# Changing a nanobody against a Bacteroidales amidase

The target, an N-acetylmuramoyl-L-alanine amidase from Bacteroidales, or possibly one domain of it: MRPTDIRYIVVHCSATRASQSYSPEALERDHRARGFRSAGYHFYIRRSGAIIPLRPLEQIGAHARGYNRSSYGVCYEGGLDEAGRPADTRTAEQRTALRQLLEHLHTLAPQATILGHRDLSPDRNGDGRITPDEWIKLCPCFDAQREYHDISISPISHATE

The starting nanobody: DVQLVESGGGLVQAGGSLRLSCAASGFIFFAYNMYWGRQAPGKGREWVSGITQDGSDTAYASSVKGRFTISRDNAKNTLYLQMNNLKPEDTALYYCARRLGAELERSVDPFDHWGQGTQVTVSS

Structure prediction before any mutation:
């Protein structure tokens, strides 16, 4: 993939609890067990805020069916409360790291829109509506499209108006 | 395109100093552990030094420890190698490299990308 091919920067969560350590090695192993050649995300953000490169940006990811050829995939460790329910579990360090990383990725691909995984519903391409089944995934357990809208519309990605 | 462009090489007398630079573009520089390697004529690649993404930890080959200092400037997307007290055996093509994953490795394998290099020649 070239940066000019990128239309989306997609935010995911690992669907893990704060008490659950989900190492980059475990994530890689689990994705290989699903038949992927390597981890499907380009970056993984630990609860500490550490940013881990998993797949080179020039390679097609395996994180969003139908969108992998035109997107970067960014996953943060978390997304479940201690009862295993969907929740915005991002640490302060993760919030800082996500924003920093997304700003830099958008500088590389200024035409890209930052979205949550849940925003890439199949019905979104048909009639602009998202069915209840598509919302069941709830990934990344916060509204990434709204939170990062300011980055998506950056003057660098939009020629002077 | 991912680019790593080395500069600052040259001819220097033994005991001299050089500062190498590696300009990075086309990737998220601050997210990568970065490395210097070298290759002498007719020899394989040798791991020289590595630095963590935030610069909090560094590592050196025993042959250069105490003489070379790796550093990075994430605001400028640049990696550096300060080489002091140069010896004829330091003569090599020096290249910077990046690697996936979290841990600082102490070998040339497996780098996933490297530059074309800058020649350092140390005369006696």
């Amino acid at each position: 993939m070239r940066p000019t091919d990128i239309r989306y920067i997609v935010v995911h969560c690992s669907a893990t609890r704060a008490s659950q350590s989900y190492s980059p090695e475990a994530l890689e192993r689990d994705h290989r067990a699903r038949g992927f050649r390597s981890a499907g995300y380009h970056f993984y953000i630990r609860r500490s805020g550490a940013i881990i490169p998993l797949r080179p940006l020039e390679q097609i990811g395996a994180h969003a069916r139908g969108y992998n050829r035109s997107s970067y995939g960014v996953c943060y460790e978390g997304g479940l409360d201690e009862a295993g329910r969907p929740a915005d579990t991002r640490t302060a360090e993760q919030r800082t790291a996500l924003r920093q990383l997304l700003e830099h990725l958008h500088t590389l691909a200024p035409q890209a829109t930052i979205l949550g995984h849940r925003d890439l519903s199949p019905d979104r391409n048909g009639d602009g509506r998202i069915t209840p089944d598509e919302w069941i995934k709830l990934c990344p357990c916060f509204d990434a499209q709204r939170e990062y809208h300011d980055i998506s519309i950056s003057p660098i990605s939009h020629a002077t108006e | 395109d991912v680019q790593l462009v080395e500069s600052g090489g040259g001819l220097v007398q033994a005991g001299g100093s050089l500062r190498l630079s590696c300009a990075a573009s086309g990737f998220i520089f601050f997210a990568y552990n970065m490395y210097w390697g070298r290759q002498a004529p007719g020899k394989g690649r040798e791991w020289v030094s590595g630095i963590t993404q935030d610069g909090s930890d560094t590592a050196y080959a025993s042959s250069v420890k105490g003489r070379f200092t790796i550093s990075r400037d994430n605001a400028k997307n640049t990696l550096y190698l300060q080489m002091n007290n140069l010896k004829p055996e330091d003569t090599a093509l020096y290249y910077c490299a990046r690697r996936l994953g979290a841990e600082l490795e102490r070998s040339v394998d497996p780098f996933d990308h490297w530059g074309q290099g800058t020649q350092v020649t140390v005369s006696s």

The site combined a target helix (Gln100, Leu101, His104, Leu105, Leu108), strand residues (Phe43, Ile51, Ile52, Pro53) and a loop (Leu54 to Glu58). The binder's CDR1 covered the helix and strands, its CDR2 residue Gln53 hydrogen-bonded to the backbone of target Ile51, and its CDR3 followed the strand into the loop.

All structures and outcomes here are computed predictions, untested by experiment. Numbering is sequential along each chain and follows no antibody scheme. Each mutant was compared with its parent, the best design up to that point.

## A31M + G101Y

A31M + G101Y was expected to weaken the complex greatly. Binder Ala31 had nestled against target Phe43 and Ile51, while Gly101 shared a backbone hydrogen bond with target Pro53. The mutant could not be placed reliably; either larger side chain may have prevented such close approach.

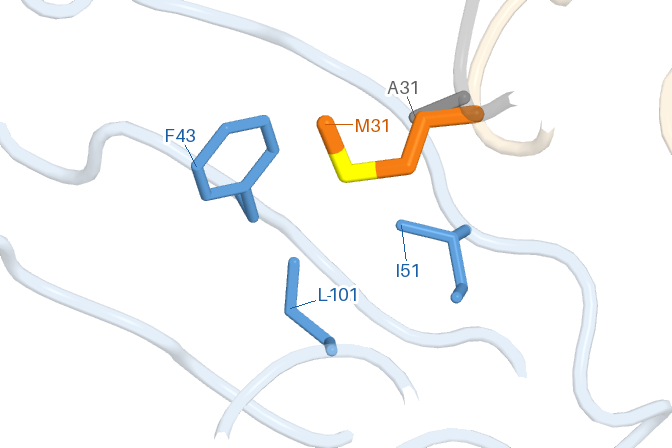
A31M beside target Phe43, Ile51 and Leu101, with the old side chain gray, the new one orange and target residues blue. Each close-up shows one of several predicted models, with close polar atoms joined by dashes; a bond that most other predictions lack is treated as absent in the text.

## A31L + L100W

With A31L + L100W, predicted engagement was severely impaired. Binder Leu100 had lain along target Pro53 to Pro56, and no dependable arrangement remained. Tryptophan may have been too broad for that stretch, or leucine too large for Ala31's space.

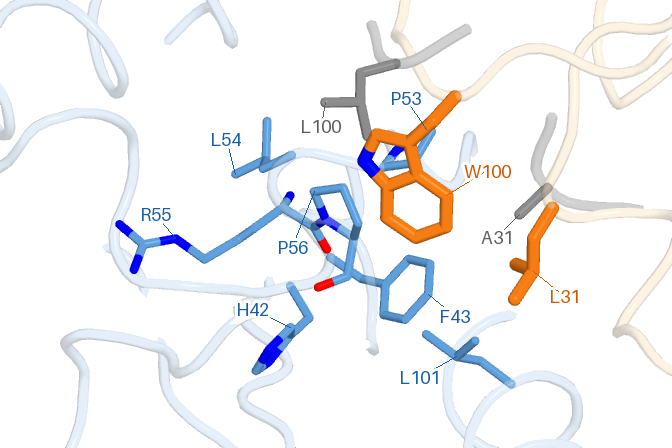
L100W and A31L near target Phe43 and Pro53 to Pro56.

## F27G + I28T + G101L + D112E

After these changes, the parent remained by far the better predicted binder. Binder Ile28 had occupied a largely hydrophobic patch formed by target Phe43, Leu101, His104, Leu105 and Leu108. Burying threonine's hydroxyl there could be costly, as could replacing Gly101, but the mutant's placement was too uncertain to tell.

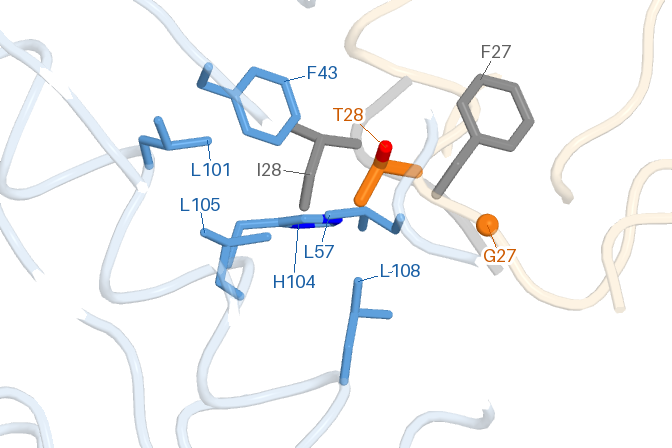
I28T and F27G near target Phe43, His104 and Leu108.

## I28P + D54S

I28P + D54S gave a predicted affinity gain and became the parent. Binder Pro28 kept target Phe43, Leu101 and His104 but gave up Leu105 and Leu108. Binder Phe30 gained target Leu101, and Tyr32 replaced Ala31 against target Phe43.

Proline restricts the backbone and may have settled CDR1 so that its aromatic rings fitted better. Binder position 54 made no lasting contact either way, though its contribution was not separated.

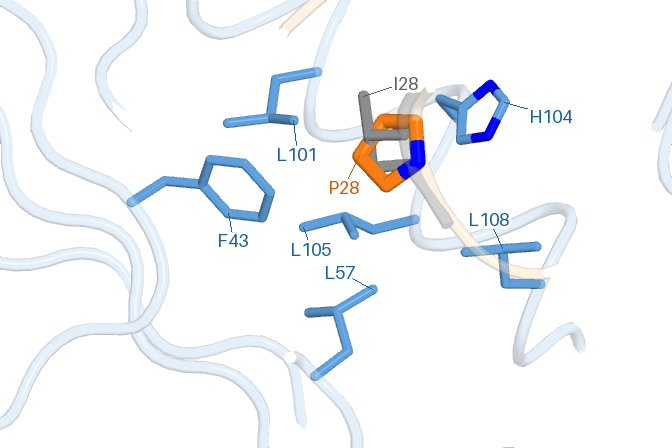
I28P against target Phe43, Leu101 and His104.

## P28V + S54D + R99G + E105V

For this combination, the prediction was a large impairment. Binder Val28 retained proline's partners, but Phe30 lost target Leu101 and Leu100 lost target Pro53 and Leu54. Binder Asp112 also approached the like-charged target Glu58. Glycine at 99 may have loosened CDR3 while removing proline relaxed CDR1.

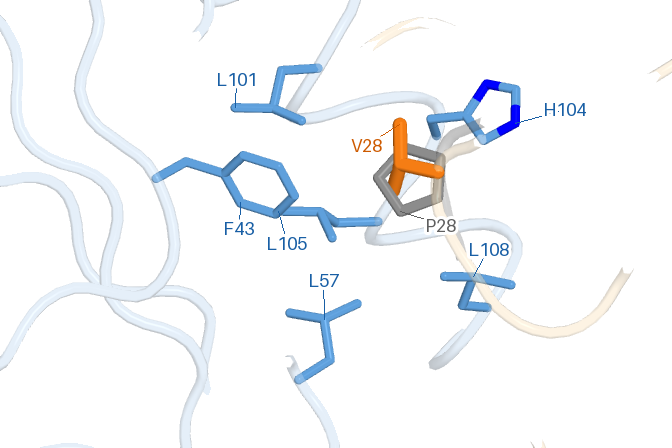
P28V beside target Phe43, Leu101 and His104.

## P28V + A102Q

With P28V + A102Q present, the binder's modelled hold loosened. Val28 again kept the same partners, and Gln102, like alanine, touched target Ile52. Binder Ala31 regained target Phe43, while Leu100 lost target Arg55. This fitted the idea that proline helped through loop shape, although glutamine could also have been responsible.

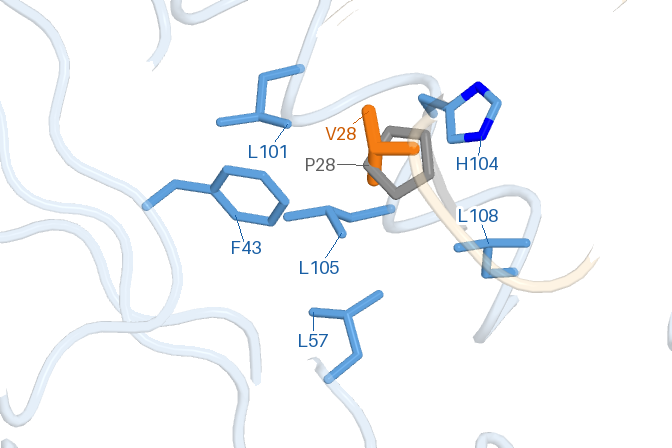
P28V with target Phe43, Leu101 and His104 around it.

## P28Y + A31M

P28Y + A31M was expected to destabilize the complex sharply, and no trustworthy binding arrangement emerged. Binder Pro28 had fitted between target Phe43 and the helix, with Ala31 against target Ile51. Enlarging both probably overfilled this space.

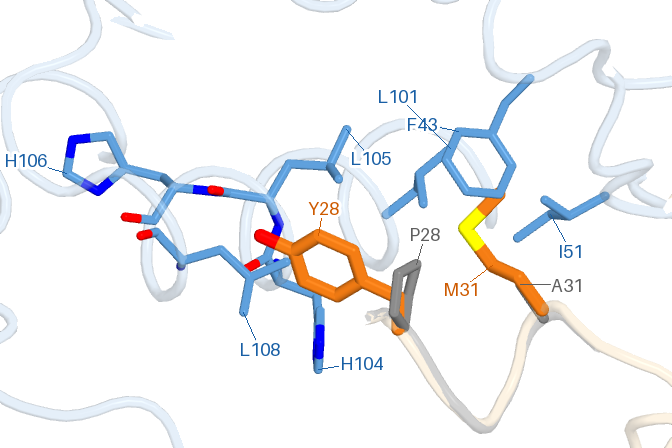
P28Y and A31M, overlaid on the parent's pose, near target Phe43, Ile51 and His104.

## F27E + F30K + A31R + R98N

Once the binder took on these changes, predicted engagement fell steeply and its position became uncertain. Binder Phe30 had covered target Gln100, Leu101 and His104, and Arg98 had formed a salt bridge with target Glu58. The mutant removed that pairing and brought charges to a largely nonpolar surface, where shedding their water would likely be costly.

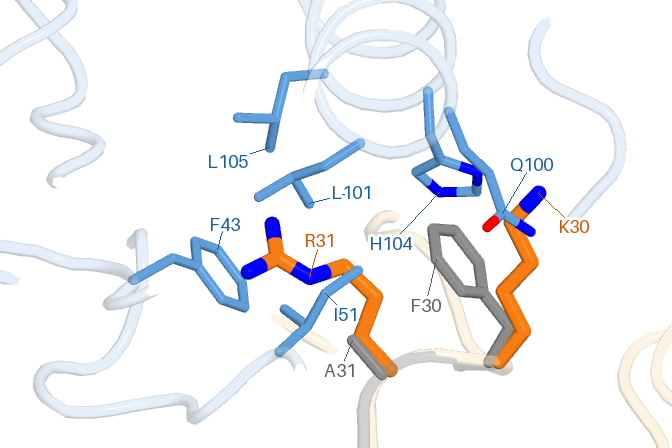
A31R and F30K, overlaid on the parent's pose, near target Ile51, Gln100 and His104.

## A31L + R106E

A31L + R106E left the parent much the stronger predicted binder, and the mutant found no convincing fit. Binder Arg106 had no persistent target partner, whereas Ala31 touched target Ile51. Crowding at 31 was the simpler inference: every mutant enlarging it fared badly, although none changed it alone.

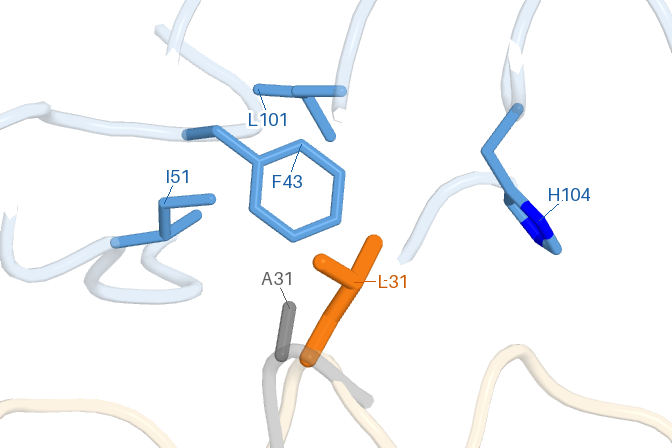
A31L beside target Phe43 and Ile51.

## G26Y + F27N + R98K + L100W

This mutant showed a large predicted affinity loss and could not be docked with confidence. Binder Gly26 had grazed target Leu108, and Phe27's backbone had hydrogen-bonded to target His104. These contacts may have been disturbed, while lysine shortened the reach toward target Glu58 and tryptophan again added bulk beside the target loop.

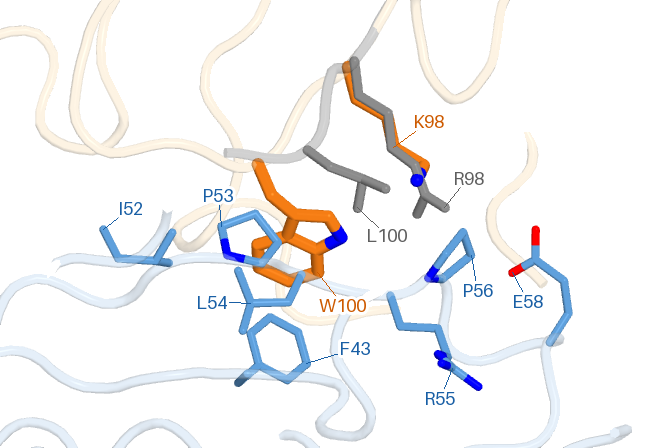
L100W and R98K, overlaid on the parent's pose, near target Pro53 to Pro56 and Glu58.

## Y32R + G101S

The computed verdict on Y32R + G101S was a severe impairment, with no reliable placement. Binder Tyr32 had rested on target Phe43 and Pro53, surfaces better suited to a ring than a charge. Binder Gly101's hydrogen bond may also have required backbone angles that even serine adopts poorly.

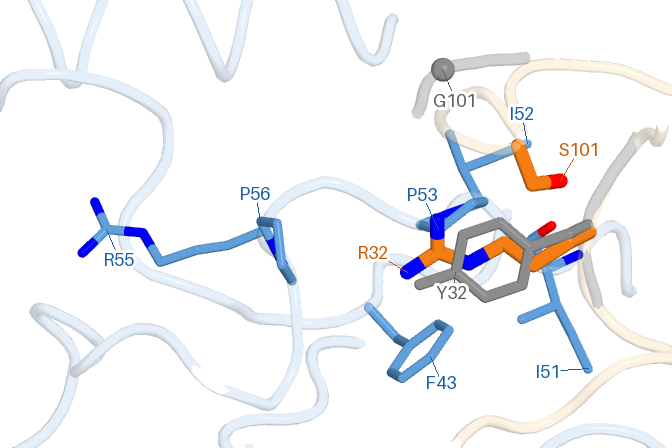
G101S and Y32R, overlaid on the parent's pose, near target Phe43 and Pro53.

## A102F + D112V

With A102F + D112V in place, the predicted grip slackened greatly. Binder Phe102 reached target Pro24 and Glu25 as well as Ile52, while Val112 lost aspartate's faint contact with target Pro56. The contacts did not explain so large a loss, but showed that touching more of the target need not help.

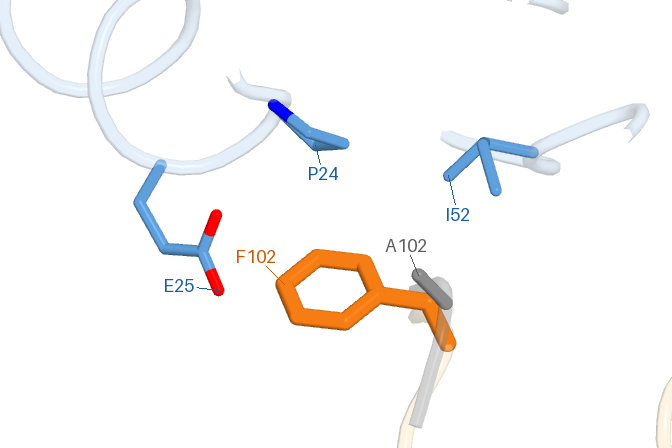
A102F beside target Pro24, Glu25 and Ile52.

## T52N + E105V

T52N + E105V was expected to strengthen the complex, and both changes were carried forward. Neither binder position touched the target consistently, before or after, so contacts offered no explanation. E105V had earlier appeared in a much poorer mutant, a reminder that a combination's result does not judge each member.

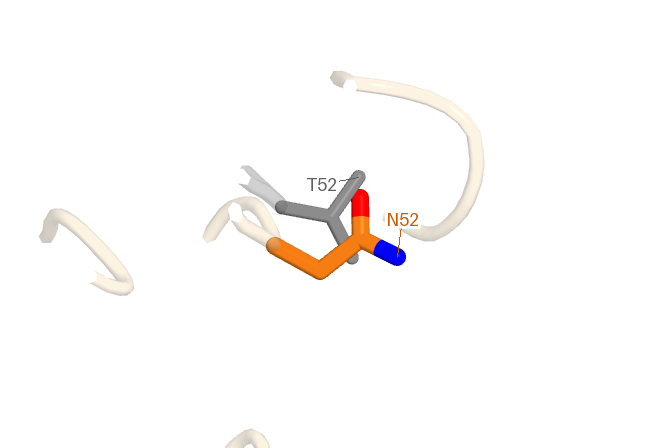
T52N, with no target residue close enough to draw.

## R98Y + D112I

When the binder took on R98Y + D112I, its modelled engagement was impaired. Tyr98 lost the salt bridge to target Glu58, and Ile112 made no lasting contact. A potentially repulsive pairing of binder Glu103 with target Glu25 also disappeared, apparently without compensating.

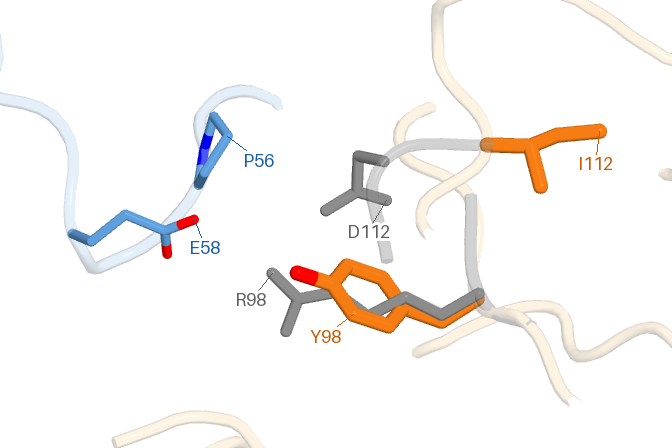
R98Y and D112I near target Pro56 and Glu58.

## R99A + A102G + P110S + D112F

With these changes, the parent was outperformed in predicted binding and replaced. Binder Phe112 settled against target Pro56, which aspartate had only brushed. Ala99 still grazed target Pro53, Gly102 kept only a light touch on target Ile52, and Ser110 stayed off the interface.

Aromatic rings pack well against proline, and neither valine nor isoleucine had made this contact. Phe112 was thus a plausible contributor, though never tested alone.

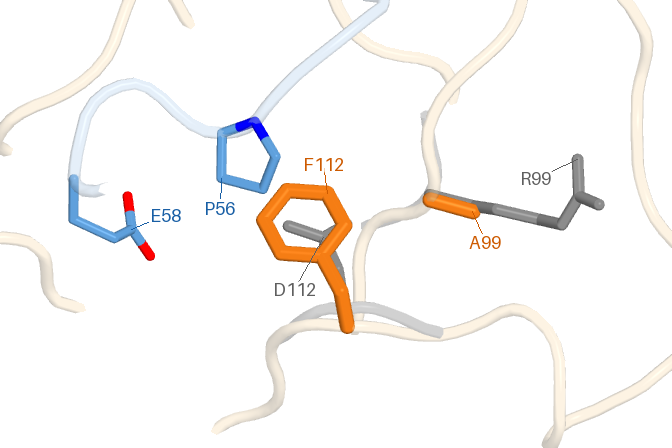
D112F and R99A near target Pro56 and Glu58.

## P28I + L100F + G101S + F112D

This mutant suffered a large predicted affinity loss, leaving no credible bound arrangement. It removed binder Pro28 from the helix patch and Phe112 from target Pro56, and altered the Leu100 and Gly101 pair at target Pro53. Since the starting design had accommodated Ile28 and Asp112, L100F and G101S were the likelier causes.

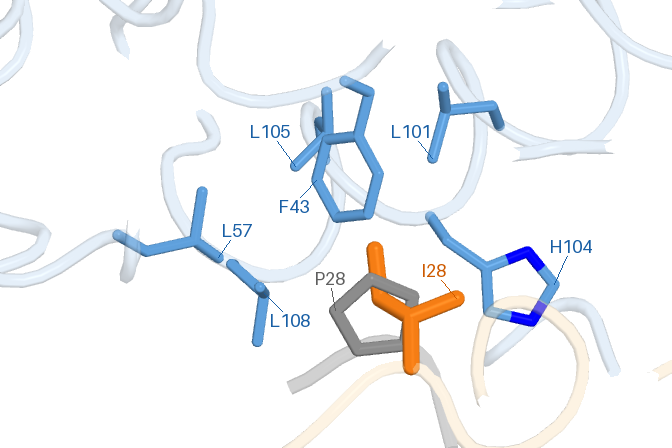
P28I beside target Phe43, Leu101 and His104.

## The best design and what this target wants

The best design overall: DVQLVESGGGLVQAGGSLRLSCAASGFPFFAYNMYWGRQAPGKGREWVSGINQSGSDTAYASSVKGRFTISRDNAKNTLYLQMNNLKPEDTALYYCARALGGELVRSVDSFFHWGQGTQVTVSS

It carried I28P + T52N + D54S + R99A + A102G + E105V + P110S + D112F. Its predicted binding was far better than the starting design's, and its interface was modelled with confidence.

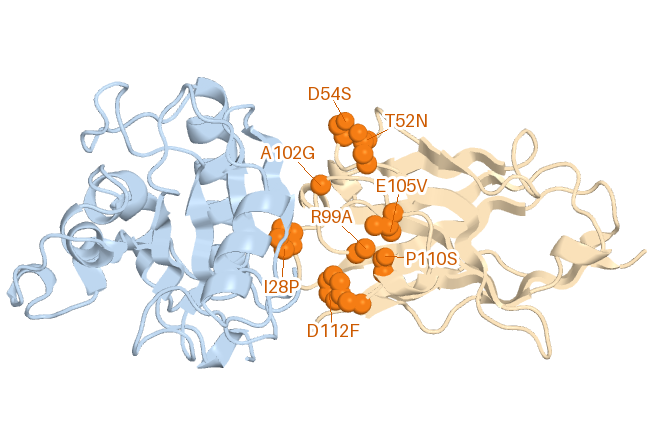
The final complex, with the target pale blue, the binder pale orange and side chains that differ from the start as orange spheres.

In CDR1, the predictions favored compact residues among aromatic ones: Pro28 against target Phe43, Leu101 and His104, and a small Ala31 against target Ile51. Binder Phe30 spanned target Ile51 and the helix, while Tyr32 covered target Phe43 and Pro53.

In CDR3, they favored a medium-sized aliphatic Leu100 along target Pro53 to Pro56, Gly101 for backbone pairing with target Pro53, and an aromatic Phe112 on target Pro56. Hydrogen bonds from binder Gln53 to the target Ile51 backbone, and from the binder Phe27 backbone to target His104, completed the interface. Binder Arg98 seemed worth keeping, although its salt bridge was not among the final contacts.

The predictions disfavored combinations that enlarged binder position 31, put charges at 30 to 32, placed a ring at 100 or gave 101 any side chain. Because changes always came in groups, each of these preferences remains an inference.